Mutations in a minibinder designed against a Ramlibacter N-acetyltransferase

An arginine projected from a loop of the target, an N-acetyltransferase from Ramlibacter, offering both a positive charge and a long surface for packing. The site also included an exposed strand edge and hydrophobic residues on a nearby helix. All structures and binding outcomes described here were computational predictions, and none was measured experimentally.

Target sequence: MGRVFAFELHNRLIGTIRLVPLGHGLTLTEQLLQISHPQALSHWPKAWDAGRLVIAPEYRVGQDVLKRCLHLTLTDLLEHADVENLVGSCTHILSRLYRRFGFNLVARDVLLPGTEKTYCLIHGEVERVRDALAPSAIEA

Starting binder, 69 residues: MDIDDIKLIEGNPFKVKIDGKEYLVYEFETDDYIYRIYYLEGDDETYKFVVYDKKTGKIVEEEDGKFDV

Predicted structure:
Amino acid sequence: MGRVFAFELHNRLIGTIRLVPLGHGLTLTEQLLQISHPQALSHWPKAWDAGRLVIAPEYRVGQDVLKRCLHLTLTDLLEHADVENLVGSCTHILSRLYRRFGFNLVARDVLLPGTEKTYCLIHGEVERVRDALAPSAIEA
Amino acid sequence: MDIDDIKLIEGNPFKVKIDGKEYLVYEFETDDYIYRIYYLEGDDETYKFVVYDKKTGKIVEEEDGKFDV
């Protein structure tokens, strides 16, 4: 049901990401959405959770590596699945970064029940996110 | 420069049972290495990561970690 990708650079993996469709109660993001946005499944059809993102620390400088990794991931996902909406849960710092890639912050400081951990929730329409992740012609 | 060299690999999933616990494992292959990431059923926060050298068959890297989300 979910798909897991890795990002390879020069014979080594530098990160991973997991994509899971909403509606099956399988992810942390969906649990948090049930608390903060109980109508999310009806408001955001064909929604996928982009989570379990890891980038090796030496590649976290700036946003270029992350942008490229997300671009590759979304390109593949759209070739193989019907996606209209993307959601995620992350730290507040990361939520600010993701807003540059076409996401909006839709909830802040959502407590995971039974823990001391809080998360920000983000949402983006897939076309907006795709356009924001697209390579610029002048980057060449 | 390195950005253009980044490639996407999709993991090959399989299940294993270790000490009575079921894991979903995703396996990735590069030219010289095999990577396995272990996901425990019901645990959204932690993973185990193992790297095998294809030439020797030996583990060269092993890490327990937590996702950033």
């Amino acid at each position: 049901m979910g798909r897991v990708f890795a990002f390879e650079l020069h014979n080594r993996l530098i990160g991973t990401i997991r994509l899971v469709p909403l509606g099956h109660g399988l992810t942390l993001t969906e649990q948090l959405l049930q608390i903060s946005h109980p109508q999310a499944l009806s408001h955001w059809p064909k929604a996928w959770d982009a989570g379990r993102l890891v980038i090796a620390p030496e590649y976290r400088v700036g946003q270029d590596v992350l942008k490229r990794c997300l671009h590759l991931t979304l390109t593949d996902l759209l070739e193989h699945a019907d996606v209209e909406n993307l959601v995620g849960s992350c730290t507040h710092i990361l939520s600010r970064l993701y807003r540059r890639f076409g996401f909006n912050l839709v909830a802040r400081d959502v407590l995971l029940p039974g823990t001391e951990k809080t998360y920000c929730l983000i949402h983006g329409e897939v076309e907006r996110v795709r356009d924001a992740l697209a390579p610029s012609a002048i980057e060449a | 420069m390195d950005i253009d060299d980044i490639k996407l690999i999709e993991g090959n999933p399989f299940k294993v049972k270790i000490d009575g616990k079921e894991y979903l494992v995703y396996e990735f292959e590069t030219d010289d290495y095999i990577y396995r990431i272990y996901y425990l059923e019901g645990d959204d926060e932690t993973y185990k990561f193992v790297v095998y050298d294809k030439k020797t068959g030996k583990i060269v890297e092993e890490e327990d970690g937590k996702f950033d989300v």

The binder's first strand paired with the target's strand edge, while its later strands and loops reached target L13 and the arginine, R52. Each mutant was made from, and compared with, the reference, meaning the best design up to that point.

The I6Y mutation replaced a loop isoleucine that lay against target L9, I14, C69 and L72. In this mutant, the predicted interaction was weakened. Tyrosine reached R68 but lost I14 and L72, suggesting that its ring fitted this hydrophobic recess poorly.

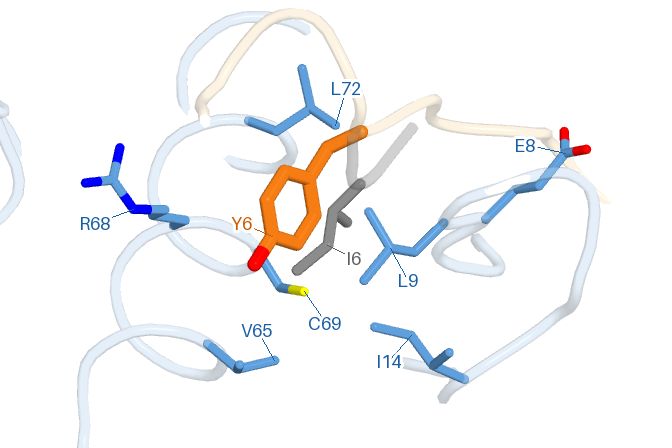
Binder I6Y near target L9, I14, R68, C69 and L72, with the old side chain gray, the new one orange and target residues blue. Here and below, any dashes link polar atoms that lie close in one sampled model; the discussion ignores those that don't recur across predictions.

I9T altered a first-strand residue that made a backbone hydrogen bond with target A6 and packed against E8. The mutant was predicted to bind less tightly than the reference. Threonine kept the bond but packed on A6 instead, and probably buried less nonpolar surface.

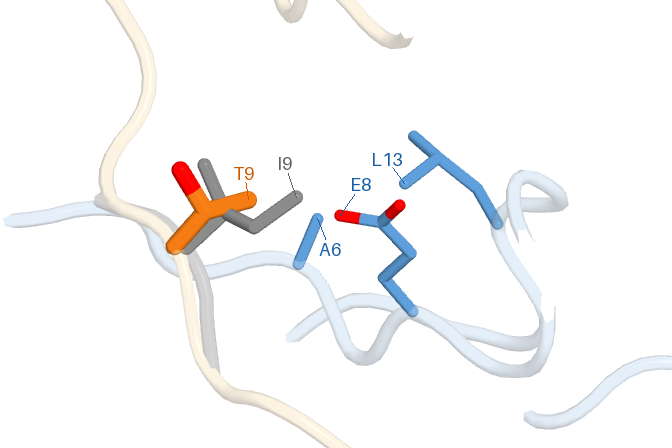
Binder I9T beside target A6, E8 and L13.

G11N added a side chain to a loop glycine whose backbone bonded to that of target V4. Computed binding trailed that of the reference. Asparagine held no stable contact, so the pairing may have depended on glycine's small size or conformational freedom.

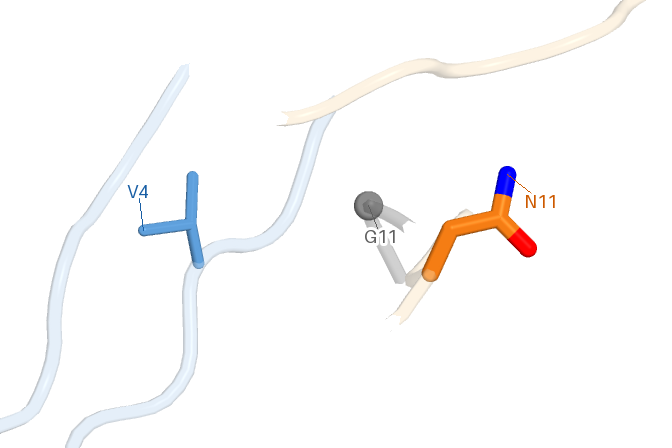
Binder G11N beside target V4.

L8F enlarged a first-strand leucine set among target F5, F7, L72, T73 and D76. The predicted interaction was preserved, and the reference was kept. Phenylalanine touched the same residues, suggesting that the pocket had room for a ring but gained little from it.

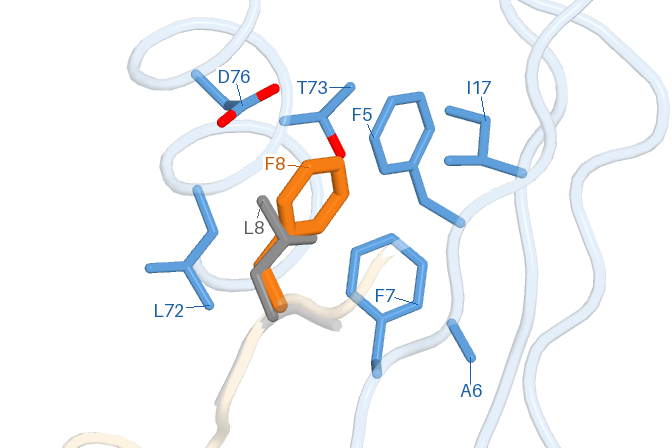
Binder L8F among target F5, F7, L72, T73 and D76.

Y39V removed a fourth-strand ring that rested on target R52. This mutant was predicted to bind more tightly and became the reference. Valine only grazed R52, but binder Y26 gained a hydrogen bond to it, while binder P13 and F28 reached target V4 and T16. Although some contacts with target N11 were lost, the smaller residue may have let the sheet settle more favorably.

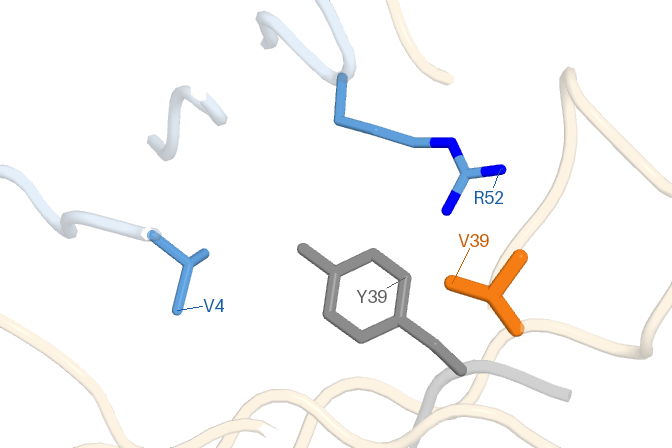
Binder Y39V near target V4 and R52.

I3V shortened a loop residue lying on target D64, V65 and R68. Modelled binding resembled that of the reference, which was retained. Valine kept these contacts, so the extra carbon seemed dispensable.

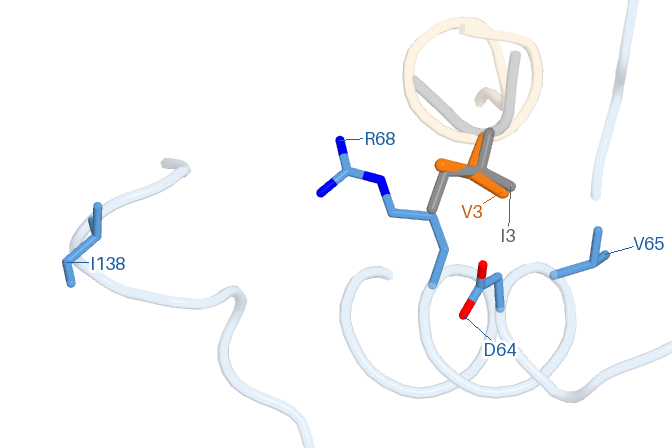
Binder I3V near target D64, V65 and R68.

Y26K replaced the third-strand tyrosine that packed on target V4 and R52 and hydrogen-bonded to the latter. The predicted interaction was greatly weakened. Lysine kept V4 and bonded to T16 but lost R52. Its positive charge, close to target R18 and R52, was a plausible cause.

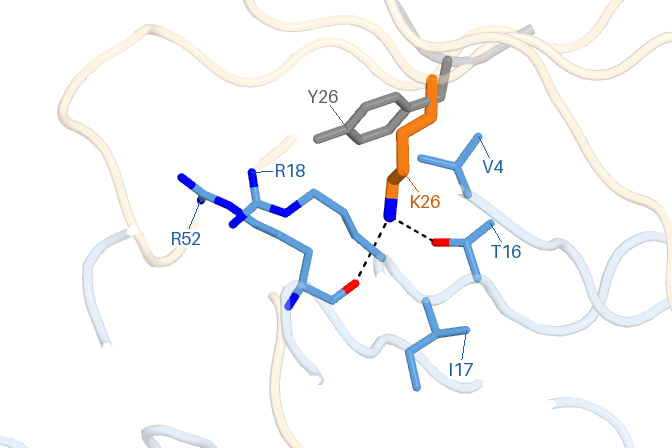
Binder Y26K near target V4, T16, R18 and R52.

K7L changed a first-strand lysine whose backbone paired with that of target E8. The mutant was expected to bind far less tightly than the reference. No reliable pose emerged, and the earlier contacts did not explain why, since leucine can make the same backbone bond.

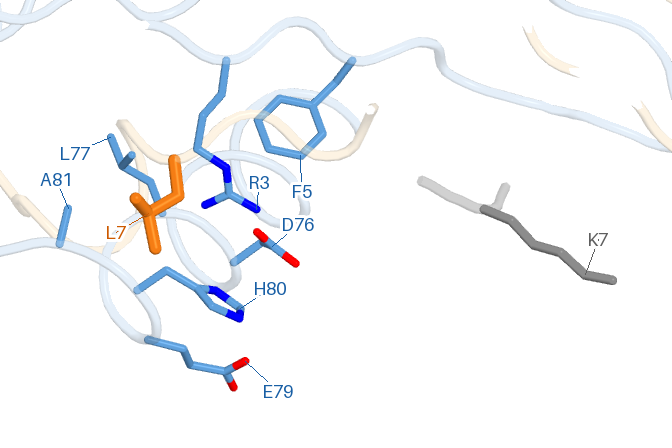
Binder K7L, overlaid on the reference pose, with target R3, F5, D76 and H80.

Y35L replaced a fourth-strand tyrosine that packed on target L13 and bonded to the backbone of N11. Predicted binding fell short of the reference. Leucine still touched L13 but had no hydroxyl to offer. Binder F28 also lost L13, and binder E61 its salt bridge with target R12, suggesting that the tyrosine helped organize this patch.

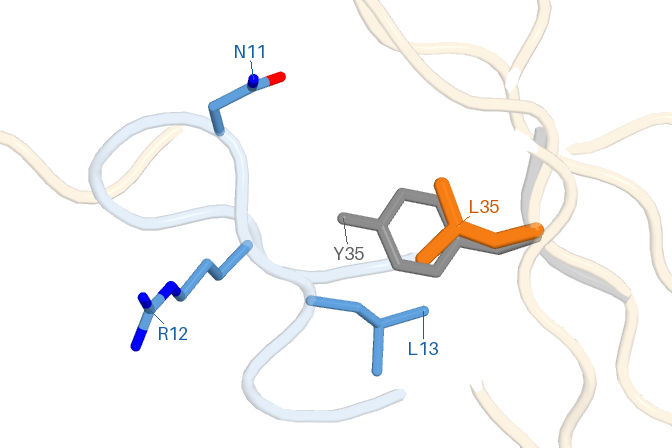
Binder Y35L beside target N11, R12 and L13.

D44S removed a loop aspartate that touched target L28 and formed a salt bridge with R52. The computed interaction was maintained, and the reference stood. Serine kept only L28, implying that the salt bridge contributed little overall.

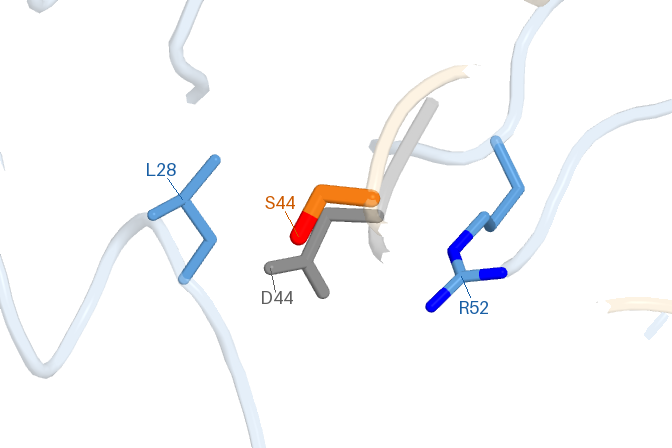
Binder D44S near target L28 and R52.

F49L altered a fifth-strand phenylalanine that only brushed target L13. The mutant was predicted to bind more tightly and became the reference, now carrying Y39V/F49L. Leucine made no persistent target contact, but binder T30 and D31 regained hydrogen bonds to target N11, while a few contacts elsewhere lapsed. The benefit was probably indirect, through repacking of the binder.

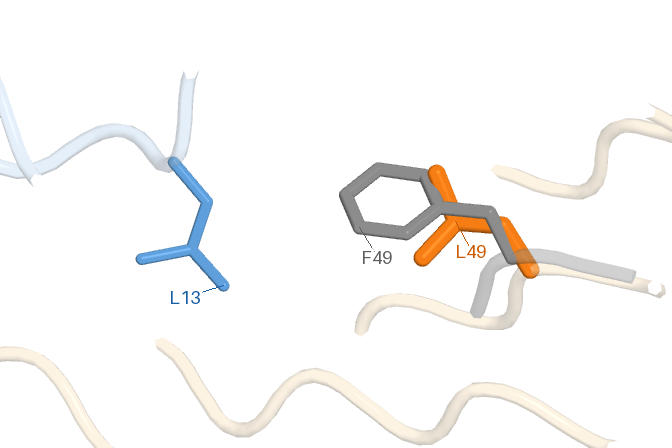
Binder F49L near target L13.

V39I lengthened the valine that lay at the fringe of target R52. Predicted binding matched that of the reference, and valine was kept. Isoleucine packed on R52, but binder D44 lost its salt bridge there, so the added contact apparently brought no net benefit.

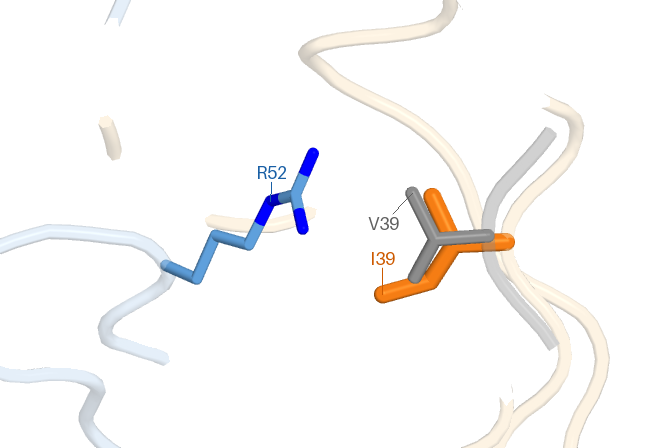
Binder V39I beside target R52.

Y26N placed a small neutral amide where tyrosine contacted target V4 and R52. The modelled interaction was preserved, leaving the reference unchanged. Asparagine kept only V4. Since both this mutant and Y26K lost R52, the lysine's penalty more likely arose from its charge or length than from the missing tyrosine.

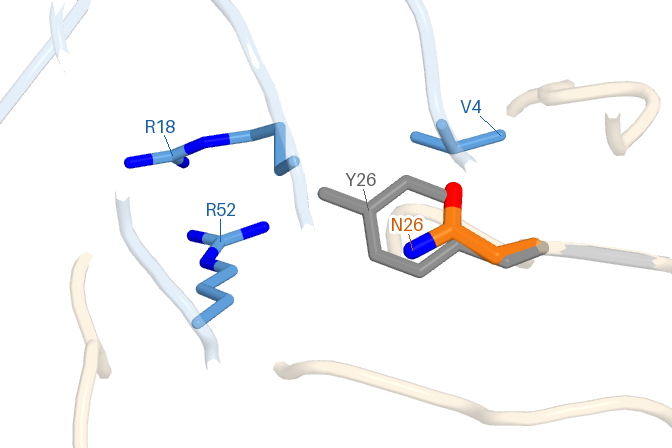
Binder Y26N near target V4, R18 and R52.

M1V shortened the terminal methionine, which lay against target L9, Y59 and V65. The mutant was predicted to bind about as tightly as the reference and was not adopted. Valine only skimmed Y59 and V65, while binder I3 regained V65, perhaps in compensation.

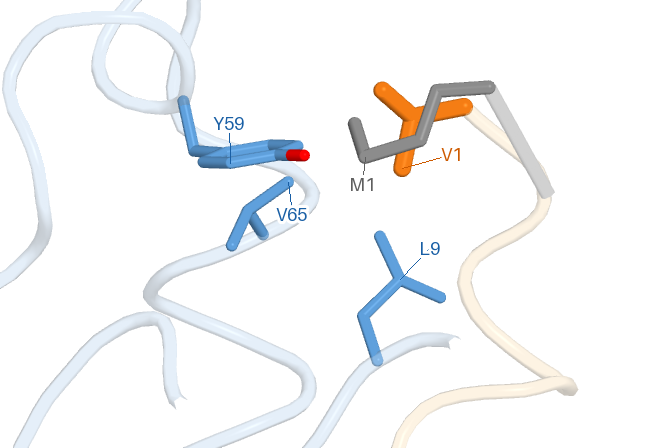
Binder M1V near target L9, Y59 and V65.

F28V replaced a third-strand ring that spanned target V4, F5, A6, L13 and T16. Computed binding lagged far behind that of the reference. Valine reached only A6, and binder P13 and T30 lost contacts with target V4 and N11. The ring probably filled a central space that valine could not.

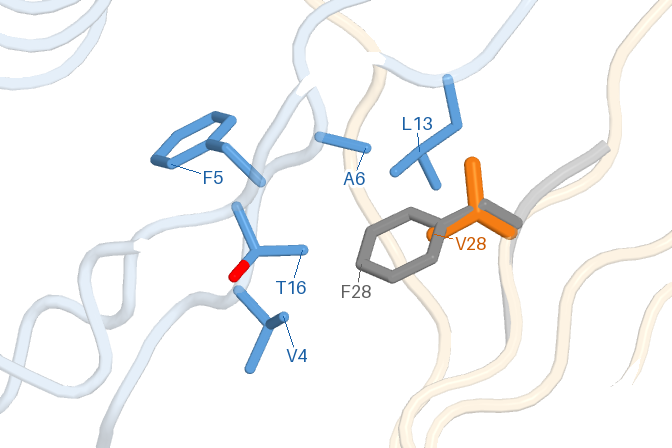
Binder F28V among target V4, F5, A6, L13 and T16.

L8R introduced a charge where leucine touched target F5, F7, L72, T73 and D76. The predicted interaction was weakened. Arginine formed a salt bridge with D76, but lost T73 and approached the like charge of target R3. Given the tolerance of phenylalanine, charge in a largely hydrophobic pocket seemed a likelier problem than bulk.

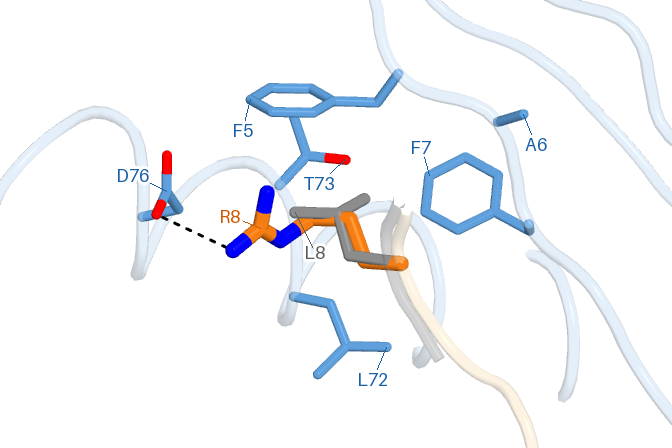
Binder L8R among target F5, F7, L72, T73 and D76.

The best design overall was Y39V/F49L, which had a confidently modelled interface and was predicted to bind far better than the starting binder.

Final sequence: MDIDDIKLIEGNPFKVKIDGKEYLVYEFETDDYIYRIYVLEGDDETYKLVVYDKKTGKIVEEEDGKFDV

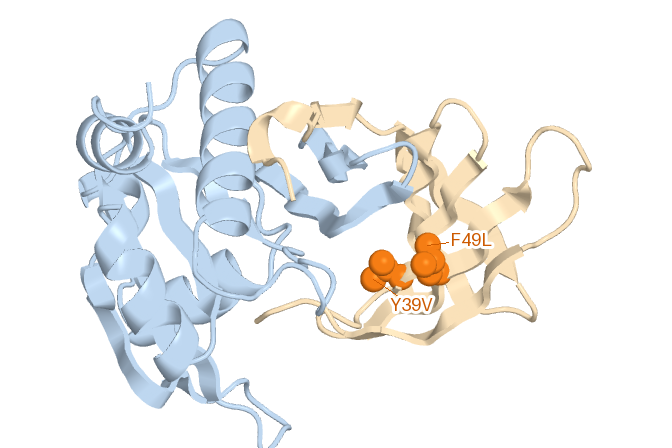
The final complex, with the target pale blue, the binder pale orange and the side chains changed by Y39V/F49L as orange spheres.

Taken together, the predictions favored a binder that paired its backbone with target V4, A6 and E8, keeping glycine at position 11 and, for unexplained reasons, lysine at position 7. Hydrophobic side chains carried the interface around this pairing: isoleucine at 6 against target I14, C69 and L72, leucine or phenylalanine at 8 against F5 and F7, isoleucine at 9, and above all phenylalanine at 28 across V4, A6 and L13. Tyrosine at 35 was favored for combining packing on target L13 with hydrogen bonding.

At binder positions 39 and 49, the predictions preferred smaller aliphatic residues to aromatic rings, even with less direct contact. Positions 1, 3 and 44 tolerated shorter side chains, and the contacts of positions 26, 39 and 44 with target R52 each appeared dispensable. The changes to avoid were positive charge at 8 or 26, a bulky ring at 6, a side chain such as asparagine at 11, and smaller residues at 9, 28 or 35.